Designing a minibinder against a ParB/Sulfiredoxin domain

The starting design is a 63-residue, three-helix minibinder that rests its first and third helices on a ParB/Sulfiredoxin domain-containing protein from Chloroflexota. All structures and outcomes here come from computation, not measurement.

Target sequence: MKKTYIPSPEYLTSMYAKPEFKGRWVVMSKIPIDKIKVDKTLFSHQNEVNWADVKSITENFEIGAWFPIMVNPNLFLLDGQHRLAAAKKMKLKYLDVVVDNGEQPATQKDR

Starting binder: LRLGGLIDRLEAARTREEKRRALERLKRAYERLKRLLKEGKVPPEEVAFVKAVIDTWQRVIDR

Folding the sequences together gives this model.
Amino acid sequence: MKKTYIPSPEYLTSMYAKPEFKGRWVVMSKIPIDKIKVDKTLFSHQNEVNWADVKSITENFEIGAWFPIMVNPNLFLLDGQHRLAAAKKMKLKYLDVVVDNGEQPATQKDR
Amino acid sequence: LRLGGLIDRLEAARTREEKRRALERLKRAYERLKRLLKEGKVPPEEVAFVKAVIDTWQRVIDR
């Protein structure tokens, strides 16, 4: 496997640009995986990584479901723990991300 | 409603049956969101986002 970047399909990335979303989600392409931060306090509801699920993603790779991973504006992961782990297992160096500029699980003020 | 983790939870369902059930739960949540939208209680972009995820994931499951 020599690939270091698998782009998300345009119909997935263009989904976030729909006018009804009012610019809440902004796609950033080809982001180095090393820049993506994981902080469990930002993911109070986050999924634990199940390695059987990661294996399934890599072995049954489905480009049609290769969504950008969701991050906050500071590149903390909000959604996509299994895709991030799968990308690392596949030796990728880059991922597409979607930045959520709205209030999201990254805020610690949910009570 | 928390949008974070939504796609990750759908992808984590391993069997076709588990994926189908997770998608059906999301469709029911979408119907509740539509009612809340009419009442002005949720942002329209969140409701539209959930719809877009449902449509996209349904295509993935049906293949």
């Amino acid at each position: 496997m020599k690939k270091t970047y698998i782009p998300s399909p345009e119909y997935l990335t263009s989904m976030y640009a729909k006018p009804e979303f009012k610019g809440r989600w902004v796609v950033m392409s080809k982001i180095p995986i090393d820049k993506i931060k994981v902080d469990k306090t930002l993911f109070s509801h986050q999924n634990e990584v199940n390695w059987a699920d990661v294996k399934s993603i890599t072995e049954n790779f489905e480009i049609g479901a290769w969504f950008p991973i969701m991050v906050n504006p500071n590149l903390f992961l909000l959604d996509g723990q299994h895709r991030l782990a799968a990308a690392k297992k596949m030796k990728l160096k880059y991922l597409d991300v979607v930045v959520d500029n709205g209030e999201q699980p990254a805020t610690q003020k949910d009570r | 409603l928390r949008l974070g983790g939504l796609i990750d939870r759908l992808e984590a369902a391993r069997t076709r049956e588990e994926k189908r059930r997770a998608l059906e739960r999301l469709k029911r949540a979408y119907e509740r969101l539509k009612r809340l939208l009419k009442e002005g209680k949720v942002p329209p972009e969140e409701v539209a986002f959930v719809k877009a995820v449902i449509d996209t994931w349904q295509r993935v499951i049906d293949r």

On binder helix 3, F49 sits among target M15, Y16, F21, W25 and M70, while E46 forms a salt bridge with target R24. On helix 1, D8 hydrogen-bonds to target H82 and E11 pairs with target R83. Each candidate makes one substitution in the best design so far, and only improvements carry forward.

Is F49I predicted to enhance binding? No, binding is about unaltered. Isoleucine keeps target M15, Y16 and W25 but gives up F21 and M70. New contacts, including a salt bridge from binder R9 to target D53, may compensate. The binder keeps F49.

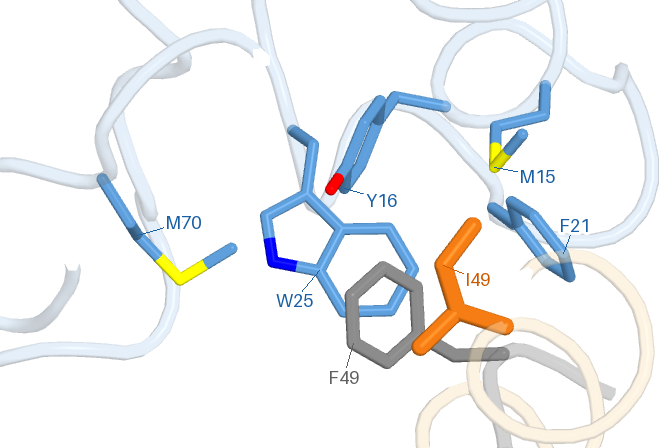
F49I beside target M15, Y16, F21, W25 and M70, with the old side chain gray, the new orange and the target's residues blue. Here and below, any dashes link polar atoms that lie close in one sampled model; some don't hold up in repeat predictions, and the text doesn't count them.

Is R2Y a stronger or weaker binder than the starting design? Far stronger, by prediction, so it carries forward. The loop arginine has no lasting partner, whereas tyrosine, in a shifted pose, lies against target W25, M70, L78, D79, D100 and E103 and hydrogen-bonds to D100. A ring with a polar tip plausibly suits this partly greasy, partly acidic patch.

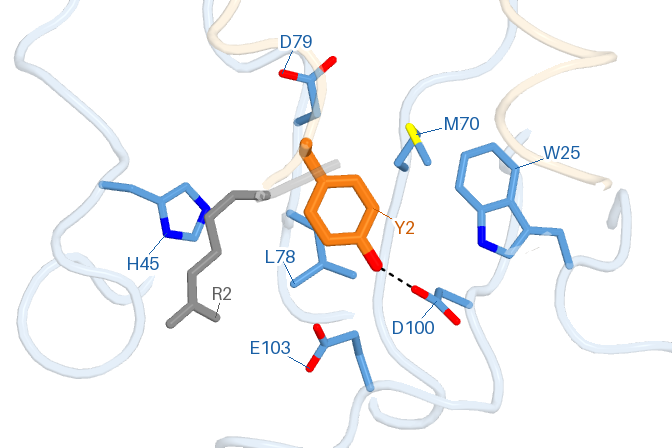
R2Y with target W25, M70, L78, D79, D100 and E103.

Should E45R be considered a downgrade from the best design so far? Yes, a large predicted downgrade. This helix 3 glutamate hydrogen-bonds to the backbone of target K22, G23 and R24. Arginine probably cannot replace it as a hydrogen-bond acceptor, though the candidate cannot be placed reliably on the target.

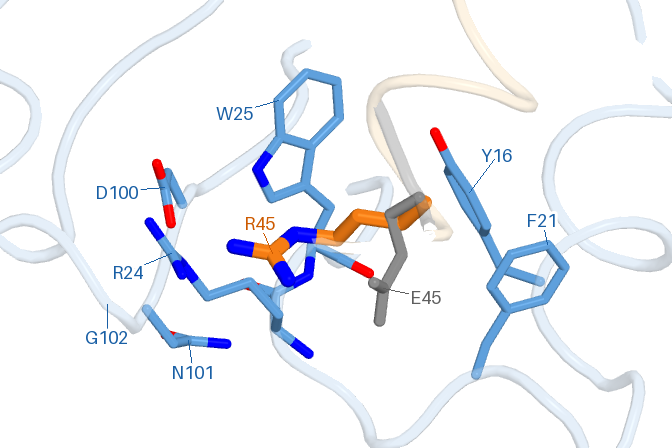
E45R laid onto the earlier pose, near target Y16, F21, R24 and W25.

Does K19N enhance predicted binding? No, it greatly reduces it. The helix 2 lysine only grazes target N60, and asparagine finds no steady partner. The pose shifts and binder Y2 leaves target M70 and D100, but the local contacts do not explain why.

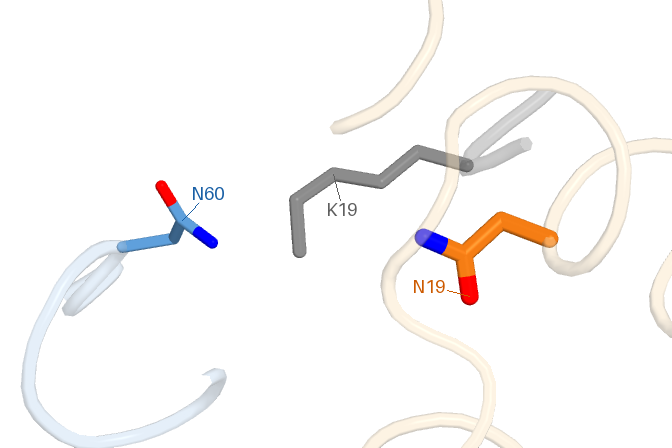
K19N near target N60.

Is E46Y expected to bind more strongly or more weakly? Much more weakly. Glutamate rests against target W25, while tyrosine instead hydrogen-bonds to target R24 and E103. The new bonds apparently do not repay the cost of accommodating a bulky ring.

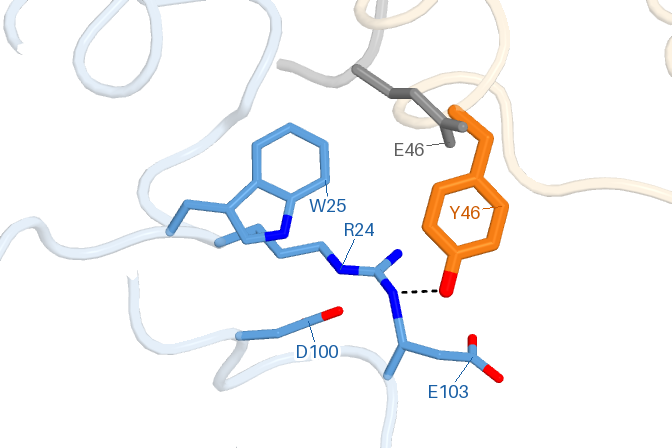
E46Y with target R24, W25, D100 and E103.

Does R63K count as a downgrade? Yes, predicted binding falls sharply. The binder's terminal arginine forms a salt bridge with target E62. Lysine keeps the charge but holds no contact, and the pose shifts, suggesting that arginine's reach and forked tip matter.

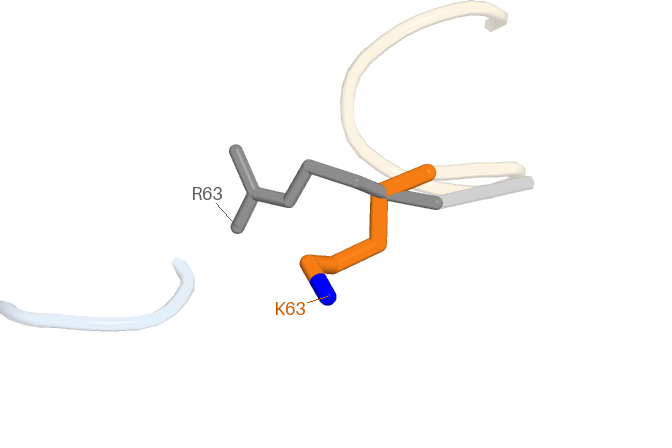
R63K, with the old binder laid onto the new pose.

Does E46I improve modelled binding? No, it reduces it. Isoleucine touches target W25 as glutamate does, so a greasier side chain gains no new partner. Elsewhere, binder G5 loses its backbone hydrogen bond to target D79, which may contribute.

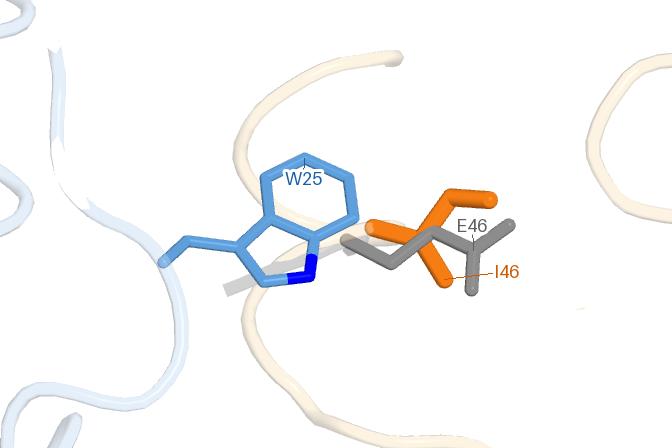
E46I beside target W25.

Is V60F stronger or weaker than the best design so far? Far weaker, as computed. Valine, late in helix 3, meets target E62, and phenylalanine extends to G64 and A65 as well. The ring may be too large for this target loop, since binder D8 also loses a hydrogen bond to the backbone of target Q81.

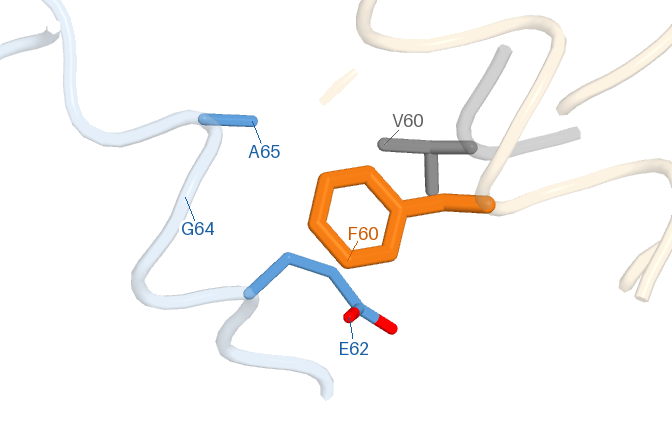
V60F with target E62, G64 and A65.

Would E45V be a step down? Yes, a steep one in predicted binding. Valine still contacts target Y16, F21 and W25, but the hydrogen bonds to the backbone of K22, G23 and R24 disappear. Together with E45R, this suggests that the position needs its carboxylate.

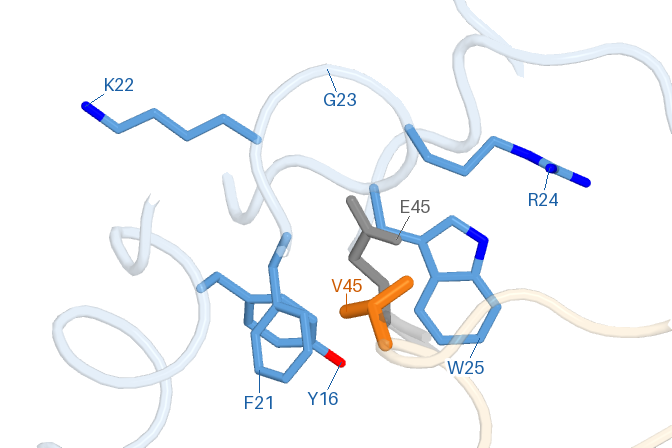
E45V among target Y16, F21, K22, G23, R24 and W25.

Is K19L expected to enhance binding? No, it reduces it greatly. Leucine loses the faint contact with target N60, and the pose moves again. With polar and greasy replacements both costly, lysine may help through its charge or the binder's fold, but the contacts cannot settle this.

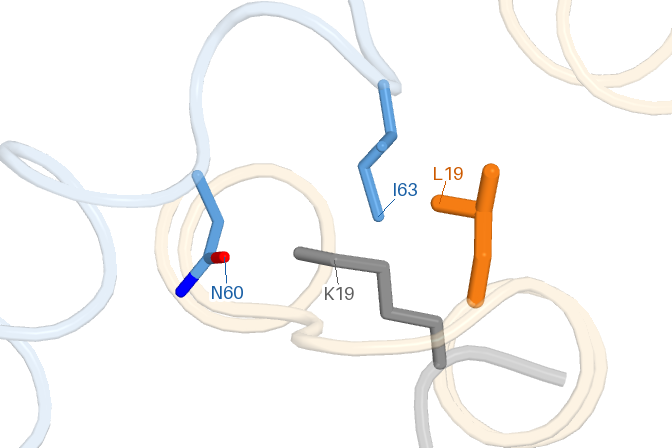
K19L near target N60 and I63.

Does E11N make a stronger or weaker binder? Stronger, by prediction, and it joins R2Y in the best design so far. Glutamate lies against target W66 and R83, its original salt bridge already gone, while asparagine lies against I57. A shorter, neutral side chain may fit better than an unpaired charge. Binder Y2 stops packing against target D100 and E103, so those contacts appear dispensable.

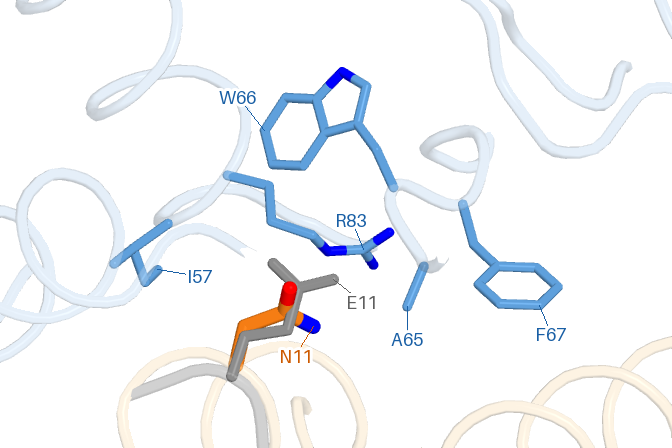
E11N with target I57, A65, W66, F67 and R83.

Should A12L be considered a downgrade from this new design? Yes, a large computed one. Alanine on helix 1 sits against target S56, whereas leucine meets D53 and I57. Binder D8 also loses its packing against target H82, as though the extra bulk displaces the helix.

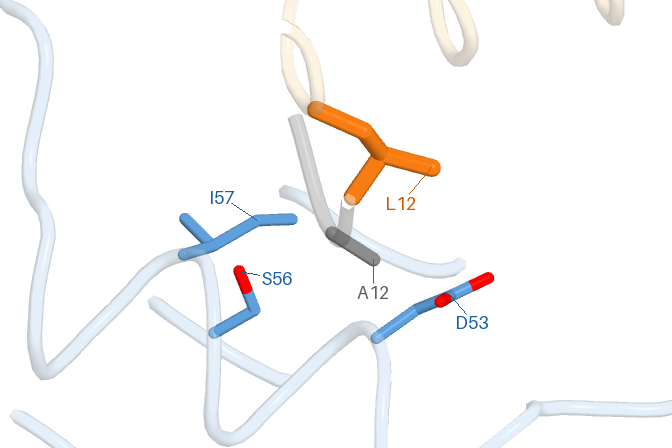
A12L beside target D53, S56 and I57.

Does A12T enhance predicted binding? No, it lowers it sharply. Threonine likewise trades target S56 for D53 and I57, and the shifted pose puts binder D8 near the like charge of target D79. Even modest growth beyond alanine seems unwelcome.

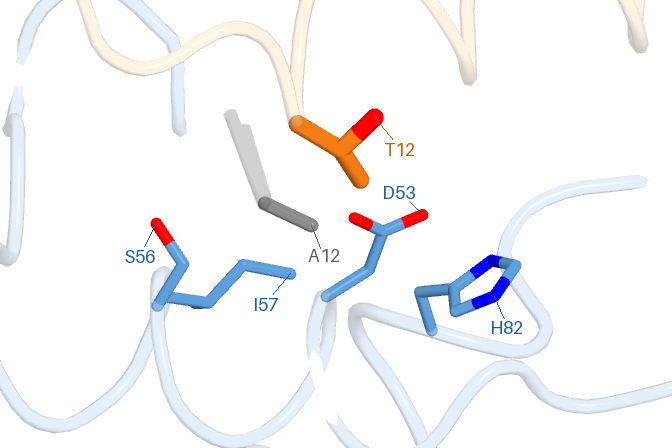
A12T with target D53, S56, I57 and H82.

Is R63V modelled as stronger or weaker? Much weaker. Short, uncharged valine forfeits the salt bridge to target E62 and finds no substitute. As with lysine, the loss of that pairing is a likely cause.

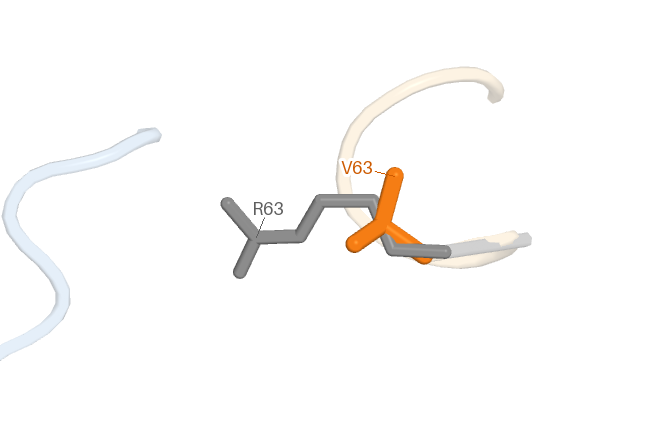
R63V, with the old binder laid onto the new pose.

Is E46D a downgrade? Yes, a large one in predicted binding. The shorter aspartate leaves target W25 for a salt bridge with R24. The pose shifts, and binder P43 and P44 lose their contacts with target R24, W25 and F21. Charge alone apparently cannot replace glutamate.

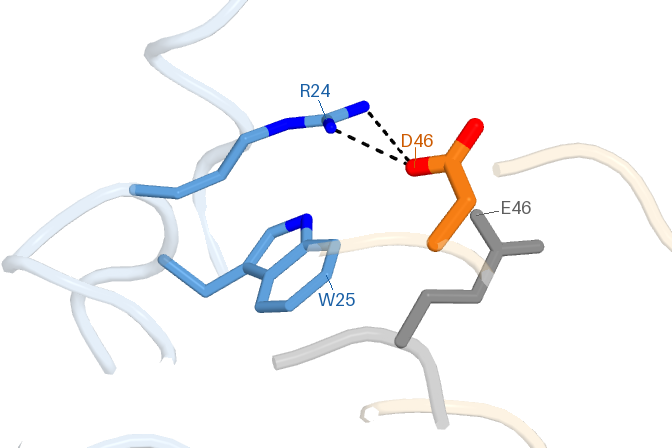
E46D beside target R24 and W25.

Does F49L enhance computed binding? No, it greatly reduces it. Phenylalanine now nestles among target L12, W25, F67, P68 and V98, while leucine meets Y16, F21 and W25. The ring probably fills this pocket better. F49I was tolerated, but in the starting pose, where the position had largely different neighbors.

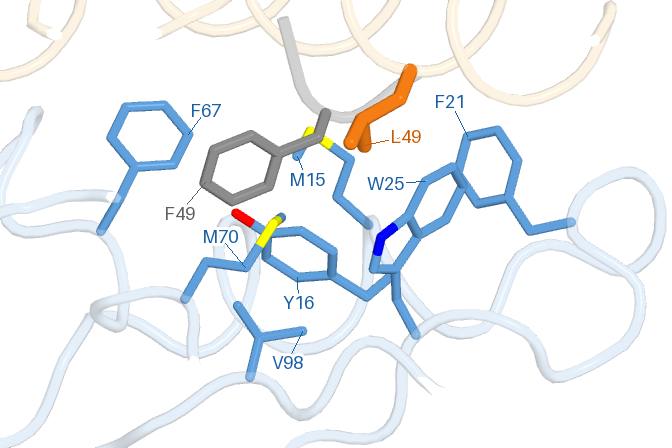
F49L with target Y16, F21, W25, F67 and V98.

The best design overall carries R2Y and E11N. It has a confidently modelled interface and is predicted to bind far better than the start.

Final binder: LYLGGLIDRLNAARTREEKRRALERLKRAYERLKRLLKEGKVPPEEVAFVKAVIDTWQRVIDR

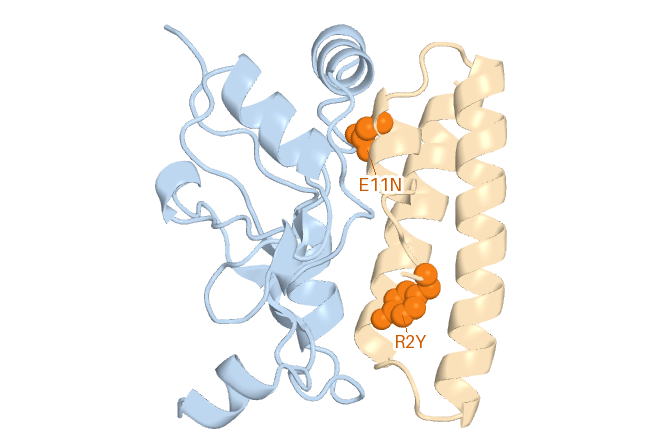
The final complex, with the target pale blue, the binder pale orange and the R2Y and E11N side chains as orange spheres.

The predictions favor an interface carried by binder helix 3 and its tail: glutamate at 45 for the backbone of target K22 to R24, glutamate at 46 against target W25, phenylalanine at 49 in the hydrophobic pocket, and arginine at 63 for target E62. On helix 1, they favor neutral asparagine at 11 and small alanine at 12. Tyrosine at binder position 2 brings the largest gain, perhaps by changing the pose, since it is not among the final design's main contacts.

The predictions disfavor added bulk at binder positions 12 and 60, replacement of binder K19, and even the charge-preserving swaps at 46 and 63. A new hydrogen bond or salt bridge is best weighed against the contacts it displaces.